An arginine on a helix, offering both a positive charge and a long flank to pack against, marks this site on an archaeal DUF4258 domain-containing protein.

Target sequence: MNVSKFEINIKRHALERAMQRGVTPDMIEATIYGGKIIKHAKNHLKFIKQYKNFKVICIDRIQGEKIIIVTIEVYKK

Starting minibinder, 73 residues: DEEEEEDEELLAELEAANPEAAAVARSMGFKKYRKTKRGRRLFRMRVRSMLELADDPEMMRRFLRWYERGRAQ

A model of the two together, with the target as the first chain:
Amino acid sequence: MNVSKFEINIKRHALERAMQRGVTPDMIEATIYGGKIIKHAKNHLKFIKQYKNFKVICIDRIQGEKIIIVTIEVYKK
Amino acid sequence: DEEEEEDEELLAELEAANPEAAAVARSMGFKKYRKTKRGRRLFRMRVRSMLELADDPEMMRRFLRWYERGRAQ
Repeated sequence: MNVSKFEINIKRHALERAMQRGVTPDMIEATIYGGKIIKHAKNHLKFIKQYKNFKVICIDRIQGEKIIIVTIEVYKK
Repeated sequence: DEEEEEDEELLAELEAANPEAAAVARSMGFKKYRKTKRGRRLFRMRVRSMLELADDPEMMRRFLRWYERGRAQ
């Protein structure tokens, strides 16, 4: 999948989660463009980036030419 | 040129909704990031995030502080 072809829209809820969980803008970008992509439904994706002591997960859906990130999660340890 | 016009239109949209955020976007992304494909991608993602928060001044200020701290790292 060529992620760079899509417009990335981050929903308010996902932005709030990132700020609450200490996820930086650089981590979000790295997760979307450099993370692993898991398809688990027709129009639903997860982007996963593993760091040393945690991982960042962007949960999203595809809508036309857009990837809409609906939430961002962090799992430590 | 055409991509530059699209960026200016996006910034104008943000300016109409939240002038403070537009000033930040112009200072951070306009000169530095748009020279490369990755930089333009980041710039557009950031401006669209600001537009998502444009009607909430408190959330916008928290977003801008969060962005500056993340960039400095």

All structures and binding outcomes here are computed predictions, not measurements. Each step makes substitutions in the parent, the best design so far, and they carry forward only where stated. Residues belong to the binder unless labelled as the target's.

## Step 1: R48K+L53Q

Problem: Should R48K+L53Q bind worse than the parent?

Solution: Yes, far worse in the prediction. In helix 3 of the parent, R48 forms a salt bridge with target E7, and L53 rests against target R12 and L15. The variant has no reliable placement. Lysine keeps the charge, so polar glutamine may be the costlier change, but neither is tested alone.

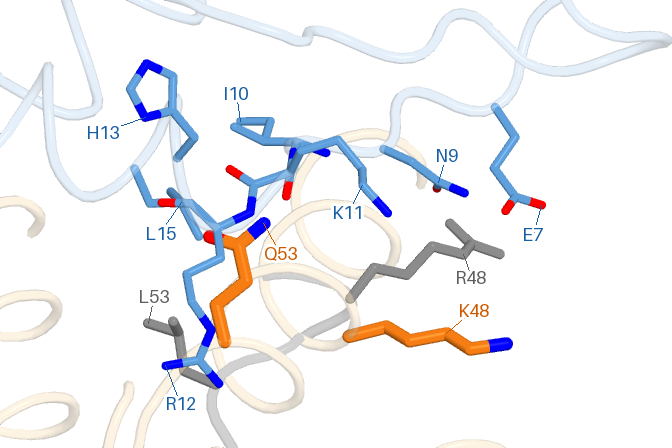
R48K+L53Q overlaid on the parent's pose, with old side chains gray, new ones orange, and target residues, including E7, R12 and L15, blue. Only one of the repeated predictions is pictured each time, with dashes for its possible hydrogen bonds; only those that persist from model to model count as bonds in the text.

## Step 2: M45F+E52Y

Problem: How does M45F+E52Y affect binding?

Solution: The predicted effect is very unfavourable. M45 lies against target I10 and E29, while E52 makes backbone hydrogen bonds with target R12. No convincing complex emerges, perhaps because rigid rings fit poorly where these flexible chains sit.

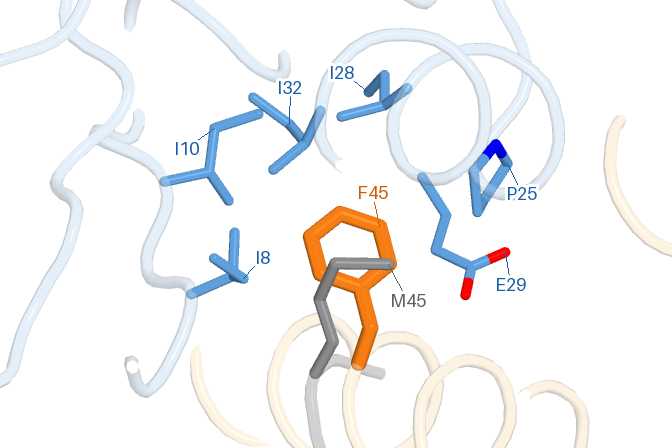
M45F near target I10, E29 and I32.

## Step 3: E52Q+D55N

Problem: Is E52Q+D55N a stronger binder than the parent?

Solution: No, it is predicted to be much weaker. Both acids meet target R12, with D55 forming a salt bridge from a loop. Amides preserve their size yet leave the docking uncertain, suggesting that negative charge matters here.

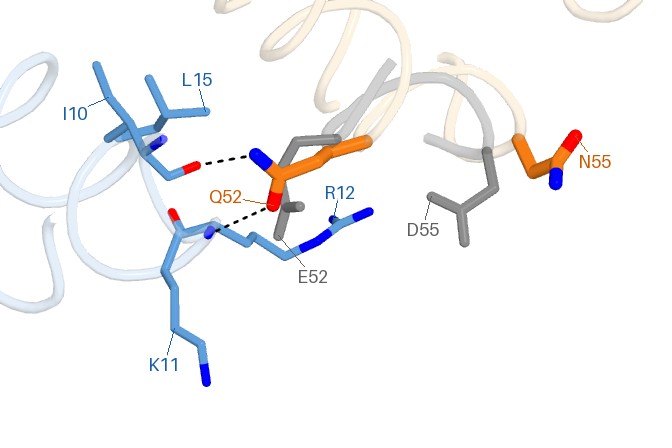
E52Q+D55N beside target K11 and R12.

## Step 4: L42Y+F63M+W66I

Problem: Does L42Y+F63M+W66I cost any binding?

Solution: Yes, a large loss is predicted. L42 touches target E29, F63 grazes target L15 and M19, and W66 covers target A18, M19 and V23 to P25. The variant's position is unresolved. Isoleucine lacks tryptophan's broad ring and its hydrogen bond to the target V23 backbone, a plausible cause among three changes.

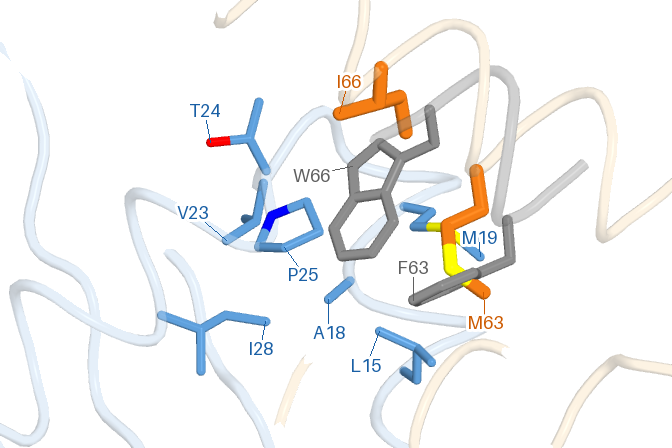
F63M+W66I near target M19, V23 and P25.

## Step 5: M45R+D55E

Problem: Is M45R+D55E expected to enhance or reduce affinity?

Solution: It is expected to reduce it sharply, with no dependable bound arrangement. Glutamate retains the charge that pairs D55 with target R12, so suspicion falls on arginine, which brings a charge to methionine's place beside hydrophobic target I10.

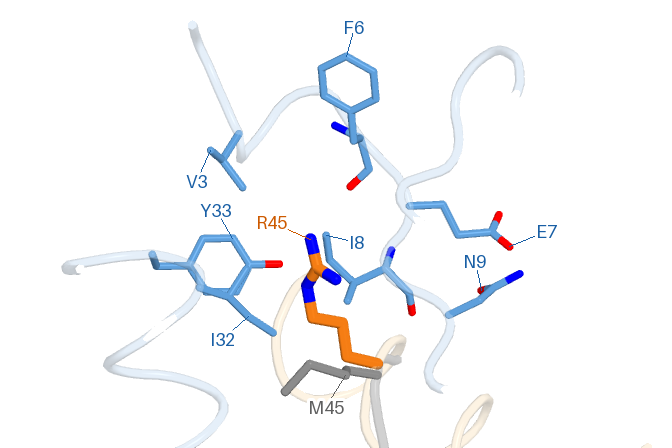
M45R overlaid on the parent's pose, near target I8 and I32.

## Step 6: R38N+E52S+Y67L

Problem: Should R38N+E52S+Y67L bind worse than the parent?

Solution: Yes, it is predicted to be far worse. In the parent, R38 pairs with target E29, E52 holds target R12, and Y67 leans on target P25. Shortening all three may loosen several anchors at once, though the new contacts cannot be trusted.

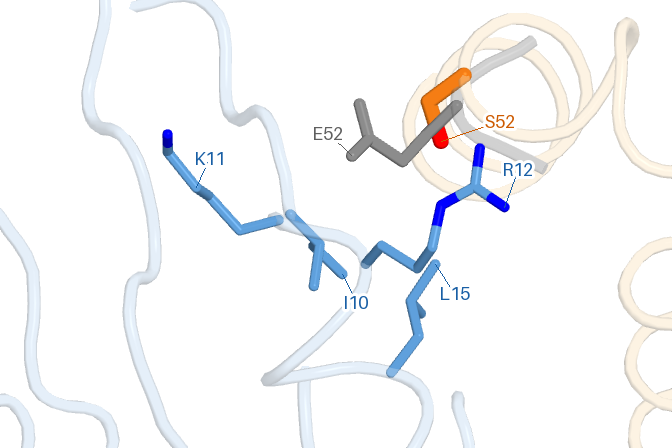
E52S beside target K11 and R12.

## Step 7: S49V+D55Y

Problem: What does S49V+D55Y do to binding?

Solution: Predicted binding suffers. Valine keeps serine's contact with target L15 and adds target I10, but tyrosine gives up the salt bridge to target R12. That loss may outweigh both the added packing and a new bridge from R46 to target D26.

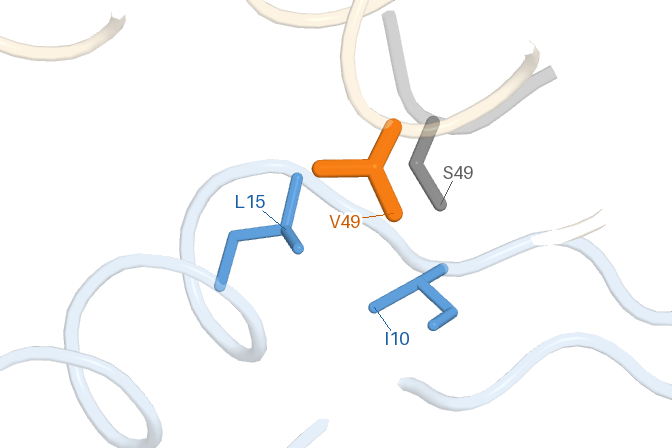
S49V beside target I10 and L15.

## Step 8: E52D+G70N

Problem: Is E52D+G70N a stronger binder than the parent?

Solution: No, it is modelled as equivalent. The shorter D52 only brushes target I10 and R12, while N70 settles against target T24 and R44 pairs with target E7. Keeping the negative charge may help, or these gains may offset the lost contacts.

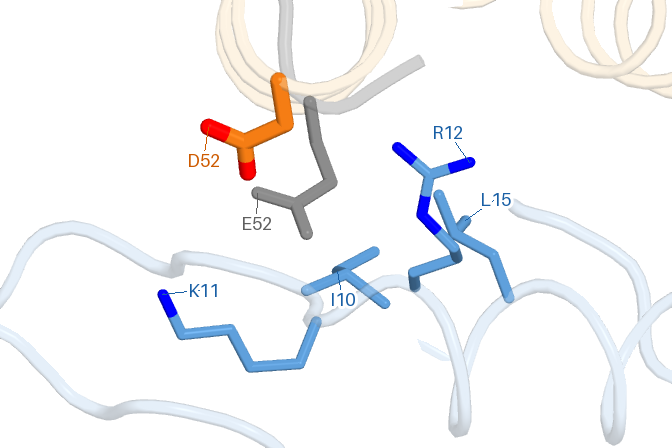
E52D near target I10 and R12.

## Step 9: E13R+A16E

Problem: Does E13R+A16E cost any binding?

Solution: No, it gains predicted binding and becomes the parent. Neither helix 1 position holds a contact with the target, before or after. Elsewhere, E52 gains a salt bridge to target K11, and L42 and M45 reach target P25. The effect appears indirect, and the contacts do not reveal its origin.

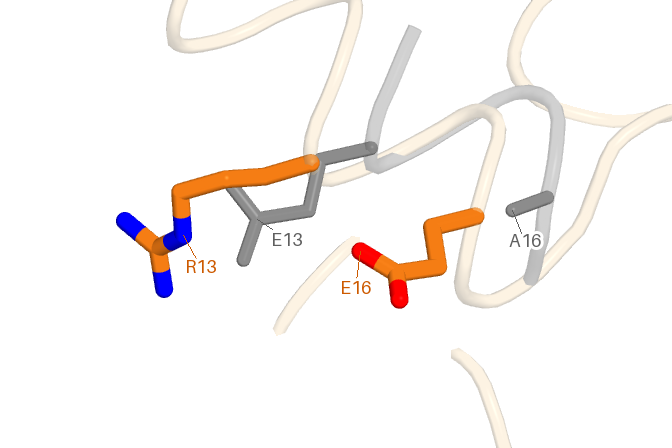
E13R+A16E, with no target residue close enough to draw.

## Step 10: R38N+E52K

Problem: Is R38N+E52K expected to enhance or reduce affinity?

Solution: A steep reduction is expected, with no credible docking. Asparagine cannot replace the R38 salt bridges to target D26 and E29, and K52 would face the positive target K11 and R12. Both changes probably spoil the charge match.

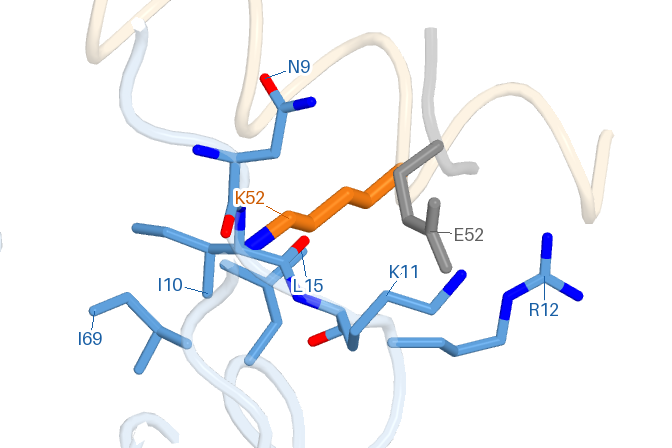
E52K overlaid on the parent's pose, beside target K11 and R12.

## Step 11: F43P+R46W

Problem: Should F43P+R46W bind worse than the parent?

Solution: No, the prediction is about the same. Unlike arginine, W46 nestles against target I10, P25, I28 and E29, hydrogen bonding to the last. However, R38 loses its salt bridges, and P43, which hardly reaches the target, may strain helix 3 and cancel a gain.

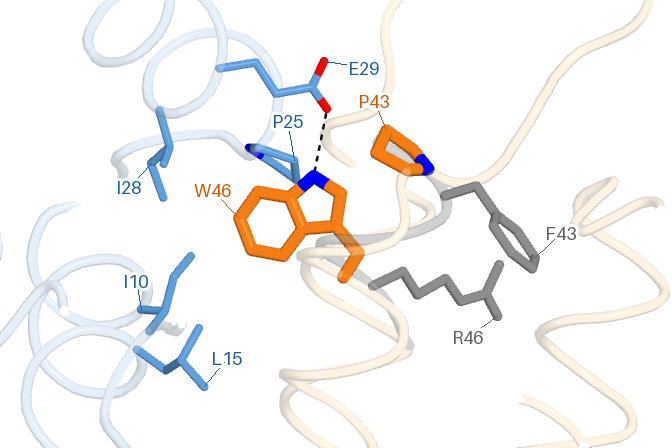
F43P+R46W near target I10, P25, I28 and E29.

## Step 12: A23R+F30K+R46W

Problem: How does A23R+F30K+R46W affect binding?

Solution: Predicted binding improves, and this becomes the parent. W46 makes the same contacts as in step 11, now without the proline. R38 again loses its bridges, but binder Y33 gains a hydrogen bond to target E29. Tryptophan plausibly helps by covering hydrophobic surface, although the helix 2 substitutions, which make no lasting target contact, may contribute.

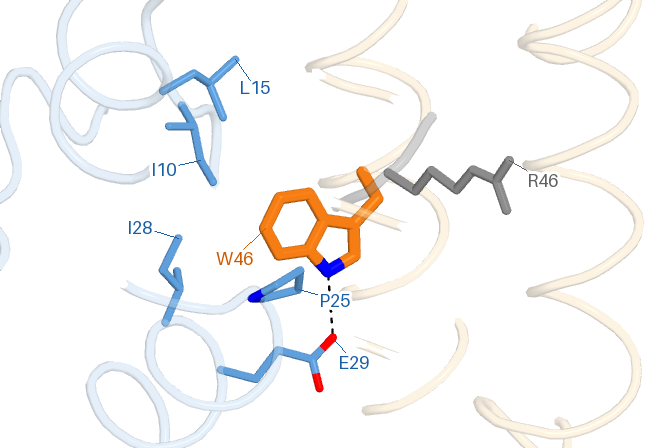
R46W among target I10, P25, I28 and E29.

## Step 13: M45Y+R71N

Problem: Is M45Y+R71N a stronger binder than the parent?

Solution: No, it is computed to be far weaker. M45 now sits among target I8, I10 and I32; tyrosine leaves the latter two and hydrogen bonds to the target F6 backbone. N71 still touches target P25 but loses salt bridges to target D26 and E29. Either loss could explain the drop.

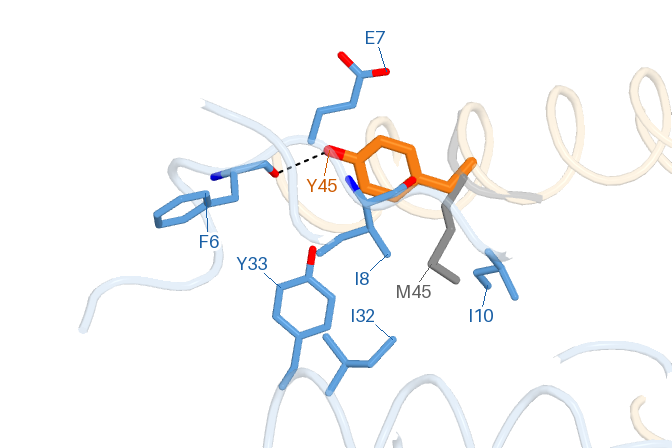
M45Y near target F6, I8, I10 and I32.

## Step 14: R38P+L42D+R48I

Problem: Does R38P+L42D+R48I cost any binding?

Solution: Yes, predicted binding falls. P38 loses arginine's contact with target Y33, D42 puts a negative charge beside target E29, and I48 touches target E7 without a salt bridge. Poorer charge pairing is a likely reason, and proline may also disturb the helix.

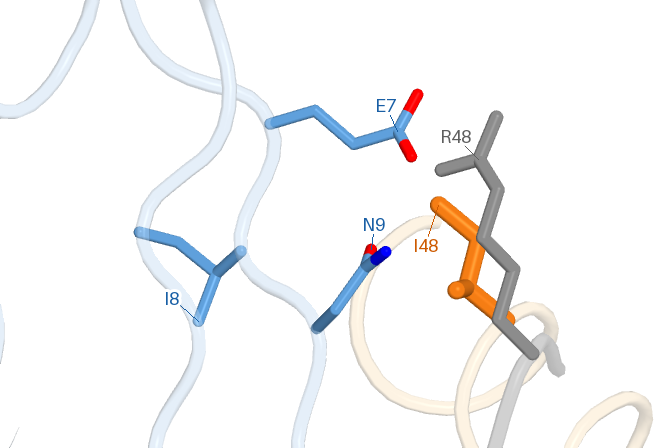
R48I beside target E7.

## Step 15: K32N+M59F

Problem: Is K32N+M59F expected to enhance or reduce affinity?

Solution: It is expected to do neither. Position 32 stays off the interface. M59 touches target E16, and phenylalanine adds target R12, L15 and M19. Losses elsewhere, including an E52 hydrogen bond to target R12, may balance the extra packing.

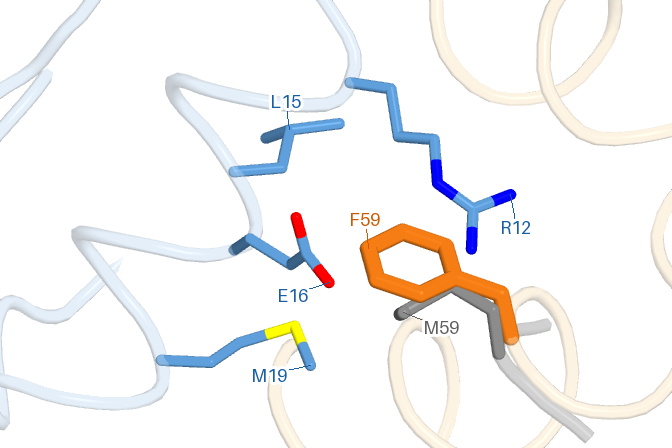
M59F near target R12, L15, E16 and M19.

## Step 16: S49A+M59V+R71K

Problem: Should S49A+M59V+R71K bind worse than the parent?

Solution: No, similar binding is predicted. Alanine still meets target L15, and lysine preserves the bridges to target D26 and E29, suggesting that either positive side chain serves. Valine largely withdraws from target E16, apparently at little cost.

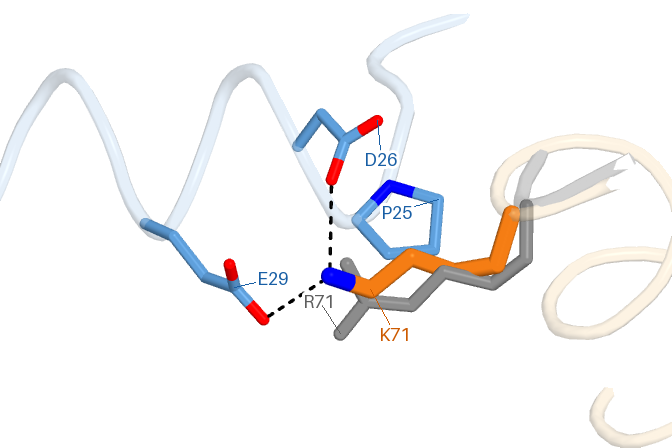
R71K beside target P25, D26 and E29.

## Step 17: E16A+W46F

Problem: What does E16A+W46F do to binding?

Solution: The predicted effect is unfavourable. F46 retains packing against target I10, P25 and I28 but cannot hydrogen bond to target E29, and binder Y33 loses its bond there too. This suggests a role for tryptophan's ring NH, though E16A also undoes part of step 9.

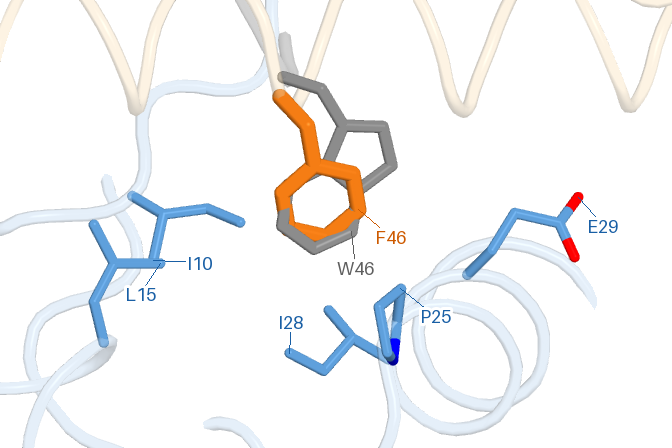
W46F among target I10, P25, I28 and E29.

## Step 18: Y33N+F63M

Problem: Is Y33N+F63M a stronger binder than the parent?

Solution: No, the two are predicted to be equivalent. N33 loses tyrosine's hydrogen bond to target E29, and M63 only skims target L15, where phenylalanine packs. Neither contact appears essential.

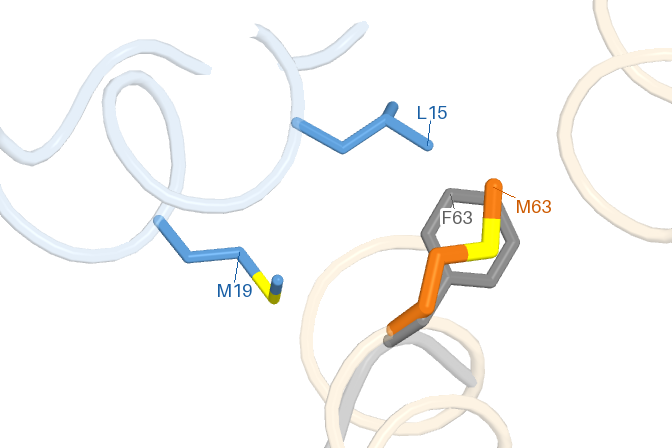
F63M near target L15 and M19.

## What the target wants

The best design comes from step 12. It carries E13R+A16E+A23R+F30K+R46W and is predicted to bind far better than the start.

Final sequence: DEEEEEDEELLARLEEANPEAARVARSMGKKKYRKTKRGRRLFRMWVRSMLELADDPEMMRRFLRWYERGRAQ

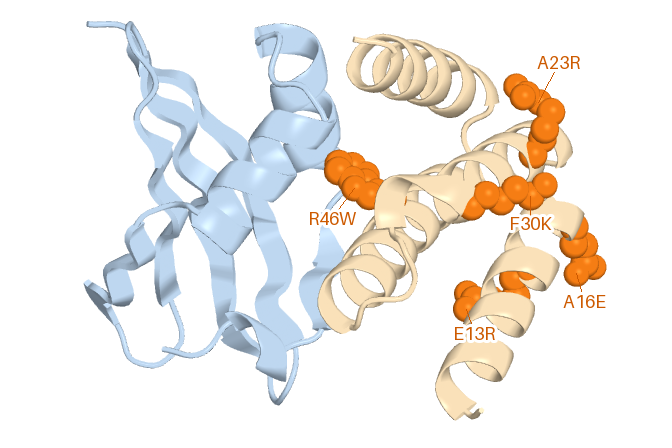
The final complex, with the target pale blue, the binder pale orange and substituted side chains as orange spheres.

The predictions favour a hydrophobic centre on helices 3 and 4: flexible M45 against target I8, I10 and I32, L53 against target L15, and tryptophans at 46 and 66 that both pack around target P25 and form hydrogen bonds. Around it they favour complementary charges, with acids at 52, 55 and 56 near target R12, a positive residue at 48 for target E7, and arginine or lysine at 71 for target D26 and E29. Positions 33, 59 and 63 appear more tolerant.

Designs fare worse in the predictions when they put a ring or charge at 45, remove the acid at 52 or 55, shrink either tryptophan, or place an acid beside target E29. Because every step combines substitutions, these preferences for single positions remain inferences.